Researcher: This site on the CipC-like antibiotic response protein asks a binder to cover greasy helical surface right beside a cluster of acidic and basic side chains, where burying a charge without a partner is costly.

The target is: MGHDQSKQAHEAIYGDQPPHESSWTHELIGGAAGFAAMKAYEDHVRSTGQQVSHPLMKEMLAGFAAAEVDKLFETKGLDFLDREEAKRQAVQQAHAIAEEKYGPGGTFNG

The starting minibinder is: QSEEEIRERKKRRSILDSFRDLIRVLRELAEKLSPEERERYLRILDRMEREAESMDRKELVAAIEKLLEIMFEIARLLNQ

Computed backbone of the complex, before any changes:
Amino acid sequence: MGHDQSKQAHEAIYGDQPPHESSWTHELIGGAAGFAAMKAYEDHVRSTGQQVSHPLMKEMLAGFAAAEVDKLFETKGLDFLDREEAKRQAVQQAHAIAEEKYGPGGTFNG
Amino acid sequence: QSEEEIRERKKRRSILDSFRDLIRVLRELAEKLSPEERERYLRILDRMEREAESMDRKELVAAIEKLLEIMFEIARLLNQ
């Protein structure tokens, strides 16, 4: 899922009128959580002017994305879904967004 | 023995795995800090990891959020 699709997934889940939770999928959760991870990372870099190496950025995004999935599963009725699959999707989406936005081996400069 | 207890244990284990992965990343980051700051953050991470063994799911989520804050603190120090 690319940056625009992940942004839309994020807006759908975290917006004012999210779809009923029974309609959520691993891909929707993965896109939303992956974008949230990317947004949190960029907001931090933007506010502090500090960036990290590409490998470390990817590790940070993975941690953020997995943590966001855990938060969603602890606050929403998502027991019908596979939490570990949602985490895999979220990490994959965060990494895909980073590569689309910064290129292979790149990082956010601010 | 109930299936509910098994599911609850699995949920906690999943969150704990996320917590432990972040601890691993943060230790790698901390090793690059100056000796004084490295020792400070390694002590914090060691304490948090010990405390996590007795945390419930809500406490683990809060601990993860604190680890993410620490990640950005260490990243900032490394960039100086």

Modeller: Every structure and binding outcome here is computed, not measured. Mutations always refer to the binder, numbered along its own chain.

Researcher: In the first helix, L22 rests on target G63; in the third, R76 lies against target Q50. What happens to binding in the L22F+R76Y design?

Modeller: It likely goes down, and no reliable pose emerges. Either aromatic ring might fit poorly. The starting design remains the running best.

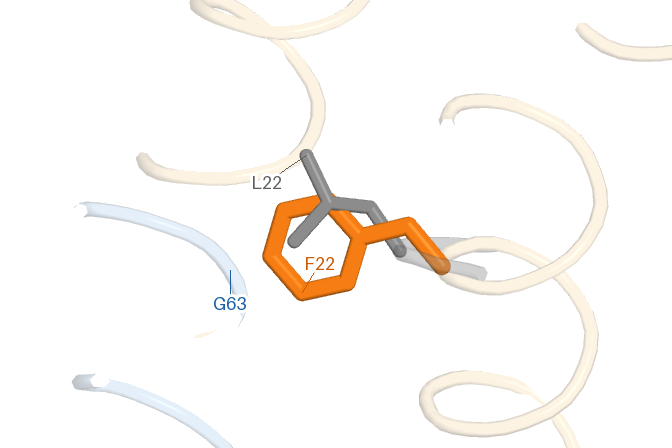
L22F near target G63, with the old side chain gray, the new one orange and target residues blue. Each close-up shows one of several predicted models, with close polar atoms joined by dashes; the description keeps to bonds found in a majority of the models.

Researcher: K11 forms a salt bridge with target D79, while L77 has no steady contact. Does K11W+L77H retain, exceed or fall short of the running best's binding?

Modeller: It is predicted to fall short, with an uncertain placement. Tryptophan cannot form that salt bridge, but histidine might also disturb the binder's own packing.

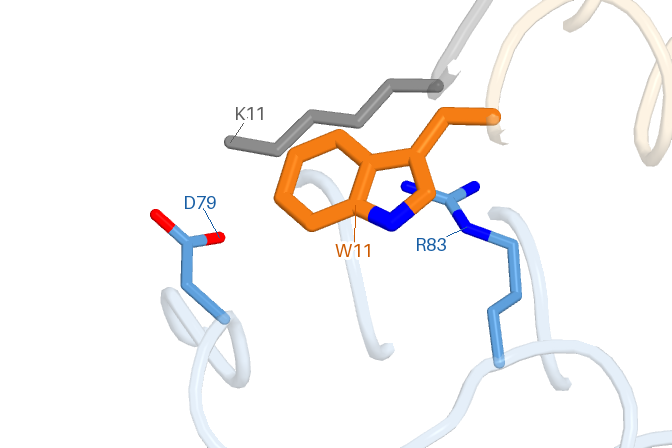
K11W with target D79 and R83.

Researcher: D21 has no steady contact, and its neighbour L22 sits on target G63. Frankly, is D21Q+L22I bad news for binding?

Modeller: No, good news: predicted binding rises sharply, making this the running best. Q21 and I22 both pack on target G63, although binder V61, I64 and M71 each lose a contact. Glycine leaves the backbone exposed, which may suit a neutral amide and a differently branched hydrocarbon. Neither mutation can be credited alone.

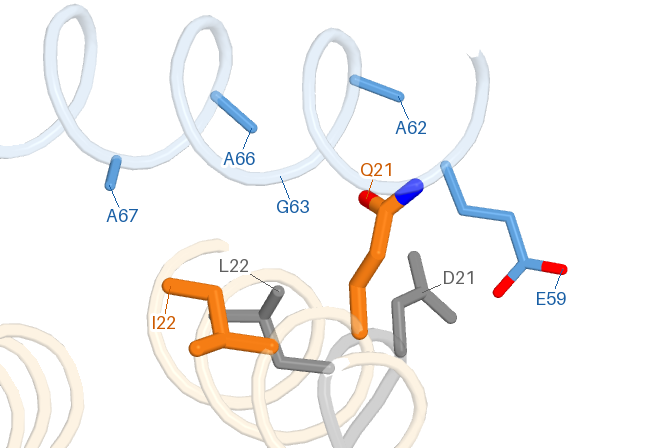
D21Q+L22I with target E59, A62, G63, A66 and A67.

Researcher: Q21 and I22 now cover target G63, and K32 grazes target V52 and L56. After Q21E+I22L+K32E, does the binder bind more or less avidly?

Modeller: Much less avidly, the prediction suggests, and without a dependable pose. This restores an acid at 21 and leucine at 22, roughly undoing the previous change. The added negative charge may also be unwelcome near target E59.

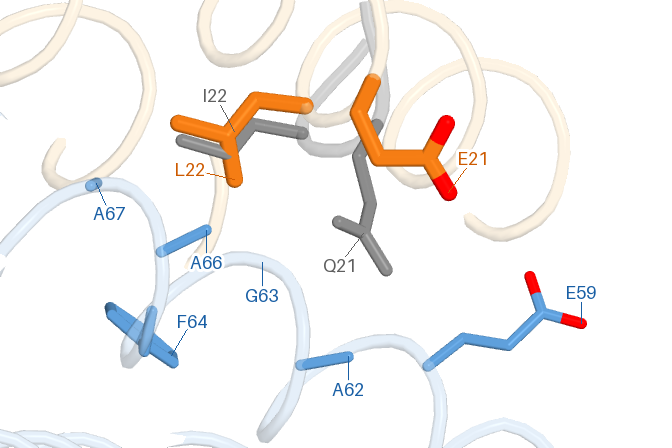
I22L+Q21E with target E59, G63 and A66.

Researcher: I15 packs on target D70 and E74. R57 pairs with that E74 but sits near the like charge of target R83. Does I15R+R57E impair binding?

Modeller: Yes, predicted binding is severely impaired, and the pose is unresolved. Glutamate at 57 would face an acid it probably repels, while arginine at 15 replaces compact packing with a long charged chain.

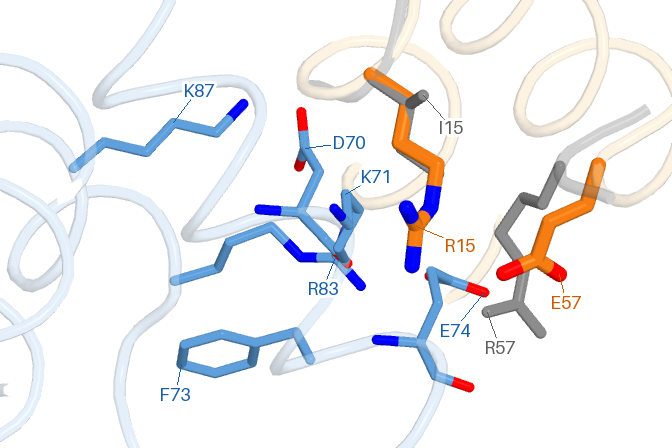
I15R+R57E laid onto the earlier design's pose, with target D70, E74 and R83.

Researcher: S18 touches target A66 and hydrogen-bonds to target D70 and K87. E69 has no steady contact, and N79, in the closing loop, leans on target T48. True or false: S18T+E69A+N79H binds less tightly than the running best.

Modeller: False; it is predicted to bind more tightly and becomes the running best. T18 keeps serine's contacts and adds target A67, plausibly through its extra methyl. H79 packs on target S47 and T48 and hydrogen-bonds to their backbone. A69 makes no steady contact. Both ends of the interface gain contacts, so the credit cannot be assigned.

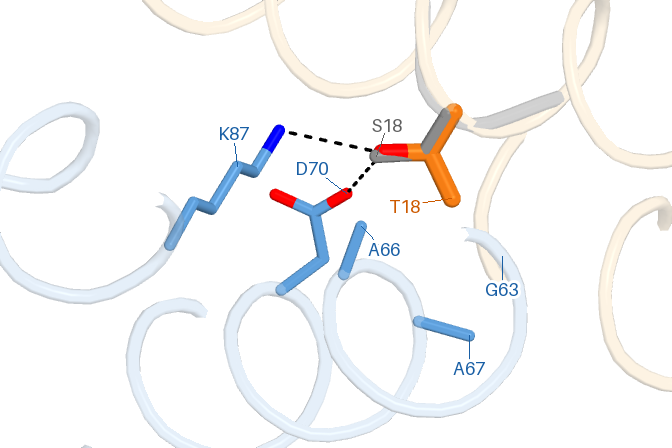
S18T with target A66, A67, D70 and K87.

Researcher: A75 only brushes target H44, S47 and T48, and L77 has no lasting partner. What happens to binding with A75I+L77V?

Modeller: It likely goes up, and both mutations are carried forward. I75 packs on target V45, T48 and Q50, though binder M71 loses target H44. V77 stays out of steady contact. Isoleucine probably fills space that alanine left empty, but an indirect effect of valine is possible.

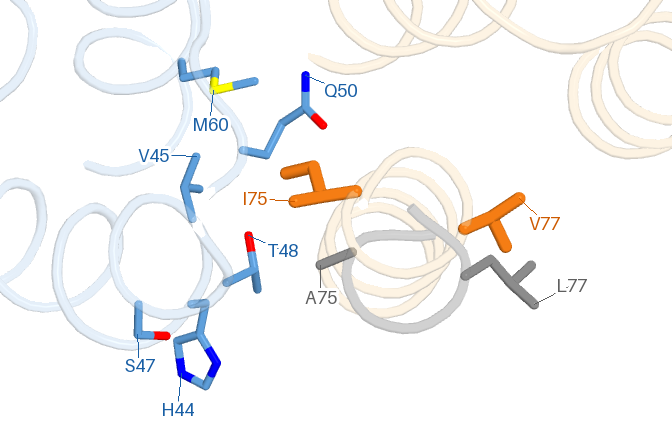
A75I+L77V with target V45, T48 and Q50.

Researcher: S14 hydrogen-bonds to target E84 and K87, E65 pairs with target K71, and F72 packs on target H44 and F64. Does S14I+E65W+F72R retain, exceed or fall short of the running best's binding?

Modeller: It falls far short in the prediction, with no trustworthy pose. A hydroxyl, a salt bridge and an aromatic contact disappear together, and any of them could matter.

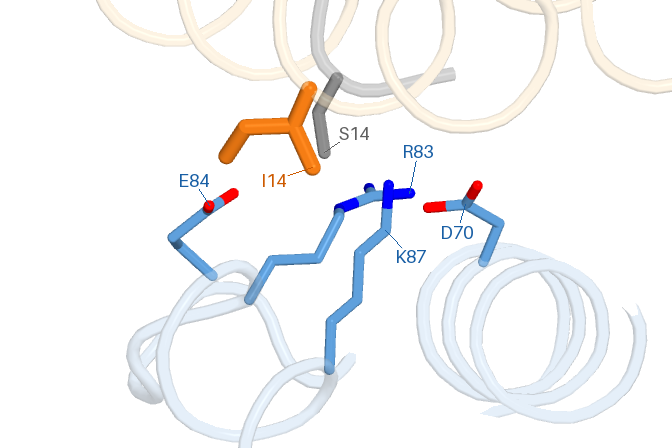
S14I with target D70, R83, E84 and K87.

Researcher: K11 bridges to target D79, I15 lies on target D70 and E74, and H79 packs on target T48 and bonds to its backbone. Is K11F+I15L+H79L bad news?

Modeller: Yes, predicted binding suffers badly, and the binder finds no clear placement. Phenylalanine and leucine cannot reproduce the polar side-chain bonds at 11 and 79, and position 15 changes shape as well.

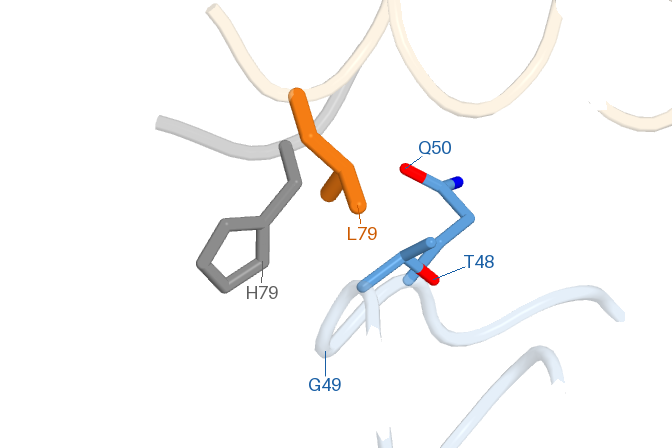
H79L with target T48, G49 and Q50.

Researcher: L29 covers target L56 and M60, while I75 meets target V45, T48 and Q50. After L29R+I75R, is binding more or less avid?

Modeller: Far less avid, according to the model. R29 only skims target Q50, V52 and L56, and R75 keeps just target T48. Binder E28 loses target L56, and binder E65 loses its salt bridge. Charged groups probably suit this largely nonpolar patch poorly.

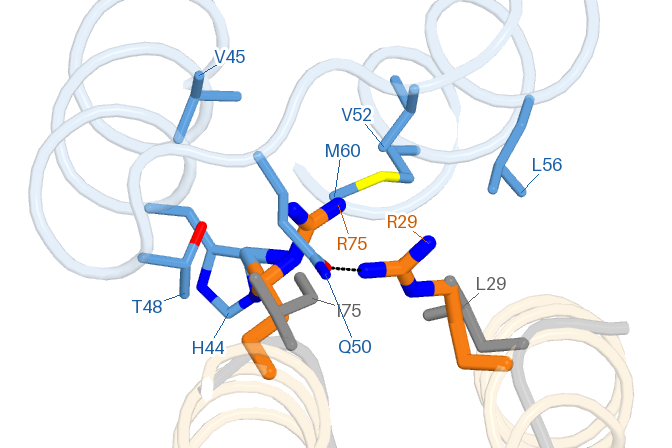
I75R+L29R with target V45, T48, L56 and M60.

Researcher: K11 pairs with target D79, and M71 touches target F64. Does K11I+M71W impair binding?

Modeller: Yes, heavily, as modelled. I11 packs on target D79, whose salt bridge passes to binder R57, and W71 reaches target M60 and F64. Binder I15 trades target E74 for R83, and binder E28 loses target L56. The bulky indole may shift the helices, though the contacts don't settle the cause.

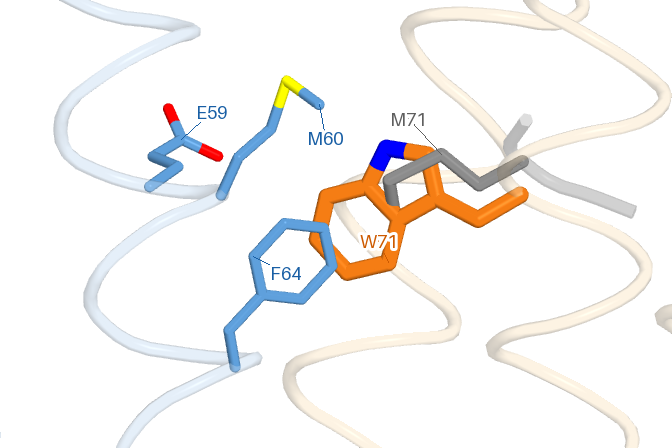
M71W with target E59, M60 and F64.

Researcher: I15 packs on target D70 and E74, and V61 on the same E74. True or false: I15L+V61I binds less tightly than the running best.

Modeller: True, it is predicted to bind less tightly. Yet L15 keeps both partners, I61 adds target D70, and binder H79 gains a hydrogen bond to target Q50. The contacts don't explain the decline; side-chain shape may matter here.

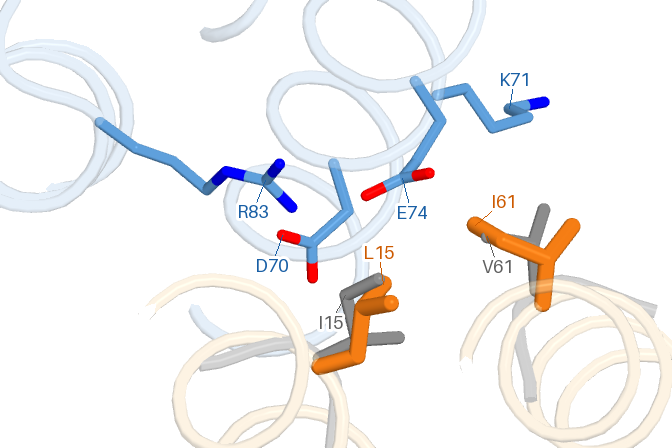
I15L+V61I with target D70, K71, E74 and R83.

Researcher: K11 and R57 form salt bridges with target D79 and E74 respectively, and F72 rests on target H44 and F64. What happens with K11R+R57M+F72H?

Modeller: Binding likely drops steeply. R11 switches to target E74, close to the positive target R83. M57 hardly reaches E74, and H72 keeps target H44 but loses F64. Rearranged charge pairs and a smaller, more polar ring could each contribute.

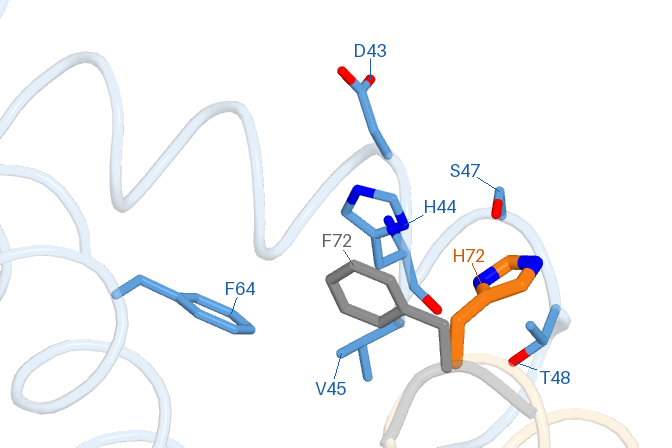
F72H with target H44, T48 and F64.

Researcher: T18 packs on target A66 and A67 and bonds to target D70 and K87. I64 just grazes target A67 and D70. Does T18I+I64F retain, exceed or fall short of the running best's binding?

Modeller: It is expected to fall well short, with no convincing pose. Isoleucine lacks the hydroxyl that served two charged partners, and phenylalanine may crowd the same stretch of target helix.

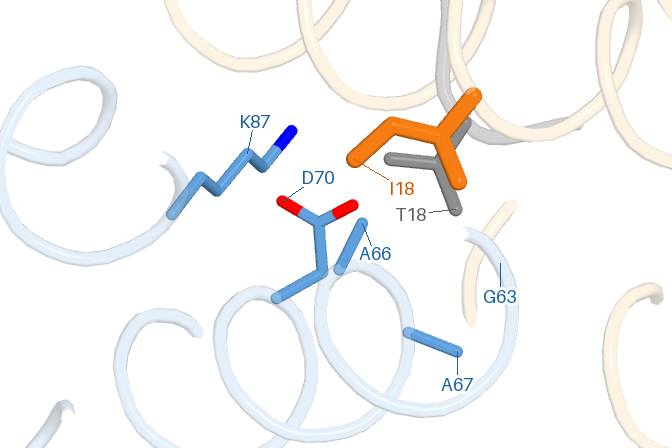
T18I laid onto the earlier design's pose, with target A66, A67, D70 and K87.

Researcher: V61 touches target E74, and L78 is at the edge of target Q50. Is V61W+L78K bad news?

Modeller: Yes, predicted binding suffers greatly. W61 lies across target A67, D70 and K71, K78 packs on target Q50, and binder Q21 bonds to the backbone of target E59. But binder E65 loses its salt bridge to target K71, perhaps displaced by the large ring.

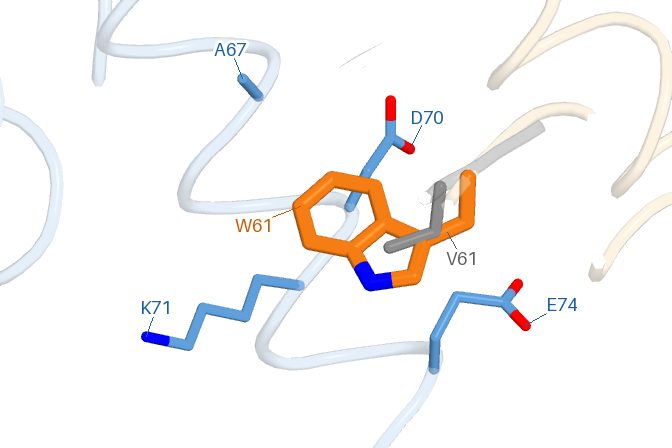
V61W with target A67, D70, K71 and E74.

Researcher: T18 bonds to target D70 and K87, F72 packs on target H44 and F64, and I75 on target V45, T48 and Q50. After T18E+F72L+I75A, is binding more or less avid?

Modeller: Much less avid, the model suggests, and the pose is doubtful. Glutamate would put an acid beside target D70, while the two smaller side chains presumably leave gaps.

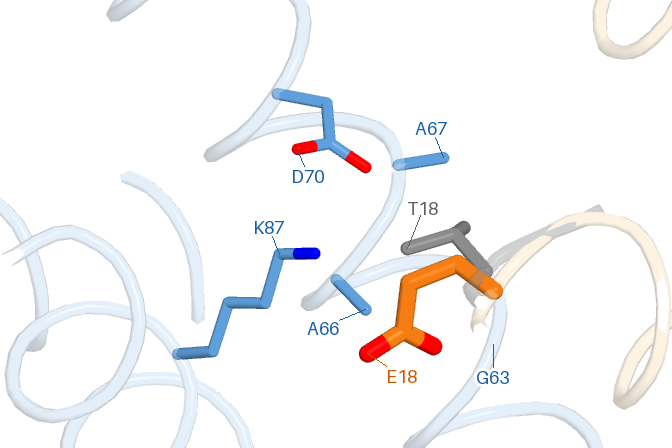
T18E laid onto the earlier design's pose, with target A66, A67, D70 and K87.

Researcher: K11 has its salt bridge to target D79, and D17 has no steady partner. Does K11A+D17N impair binding?

Modeller: No; predicted binding is essentially intact, and the running best stays. A11 only brushes target R83, and N17 makes no steady contact. Binder I15 gains target R83, and binder R57 picks up target D79, possibly compensating. So the lysine looks dispensable, and its removal alone probably doesn't explain the earlier losses.

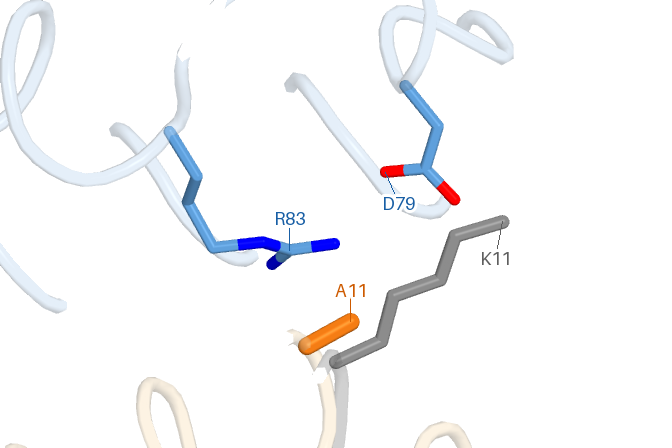
K11A with target D79 and R83.

Researcher: S14 bonds to target E84 and K87, and I75 packs on target V45, T48 and Q50. True or false: S14W+I75V binds less tightly than the running best.

Modeller: True, far less tightly by prediction. W14 packs on target R83 and E84, bonds to E84 and keeps the backbone bond to target K87. V75 moves to target V52 and M60, while binder E28 and V61 lose packing. That suggests a shifted pose, which either mutation could cause.

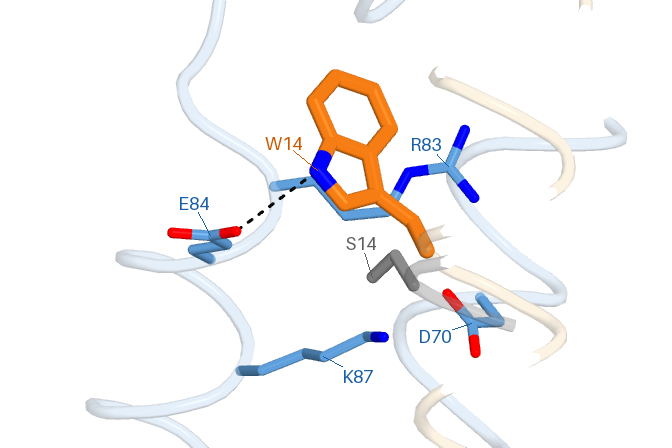
S14W with target D70, R83, E84 and K87.

Researcher: V25 lies against target E59, and L78 grazes target Q50. What happens to binding with V25A+L78T?

Modeller: It likely stays put, so neither mutation is kept. A25 still touches target E59, T78 hydrogen-bonds to target Q50, and binder R24 pairs with E59, while binder L29 loses target L56. These gains and losses may cancel.

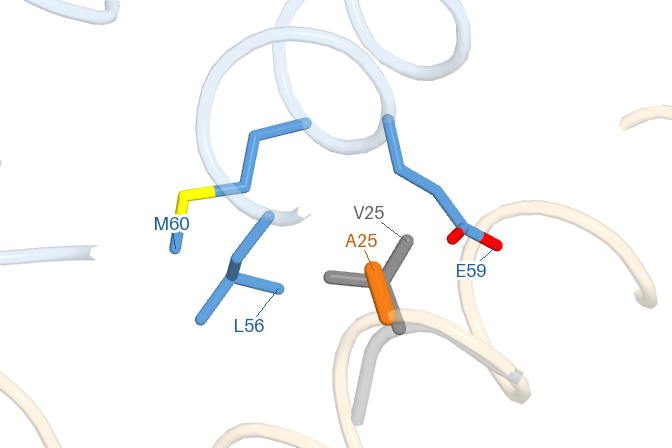
V25A with target L56, E59 and M60.

Researcher: Which design is best overall?

Modeller: The one carrying S18T+D21Q+L22I+E69A+A75I+L77V+N79H. It is predicted to bind far better than the start, with a confidently modelled interface.

Its sequence is: QSEEEIRERKKRRSILDTFRQIIRVLRELAEKLSPEERERYLRILDRMEREAESMDRKELVAAIEKLLAIMFEIIRVLHQ

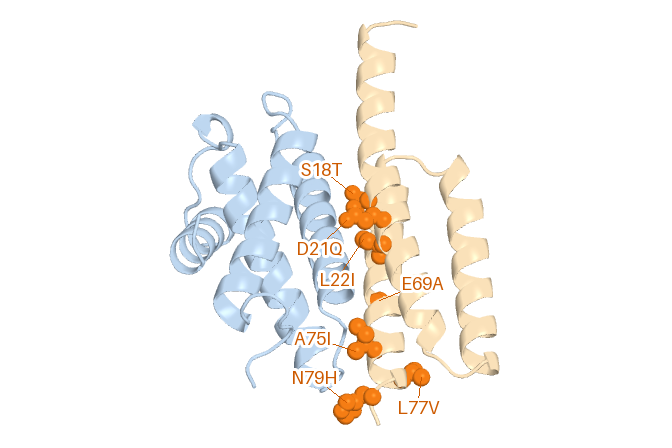
The final complex, with the target pale blue, the binder pale orange and side chains that differ from the start as orange spheres.

Researcher: What does this target want from a binder?

Modeller: The predictions favor close packing with well-placed polar partners, although every design changes several positions, so individual preferences are inferences. Over target G63, they favor neutral Q21 with I22. Against the nonpolar patch, they favor L29, L68, M71, aromatic F72 and I75, with H79 bonding to the backbone of target T48.

At the charged end, they favor small hydroxyl residues at binder 14 and 18, branched I15 and V61, positive R57 facing target E74, and negative E65 facing target K71. Binder positions 11, 17, 25 and 78 tolerate some change.

They disfavor acids near target acids, arginine on the nonpolar patch, and large rings in place of smaller interface residues, even when those rings add contacts.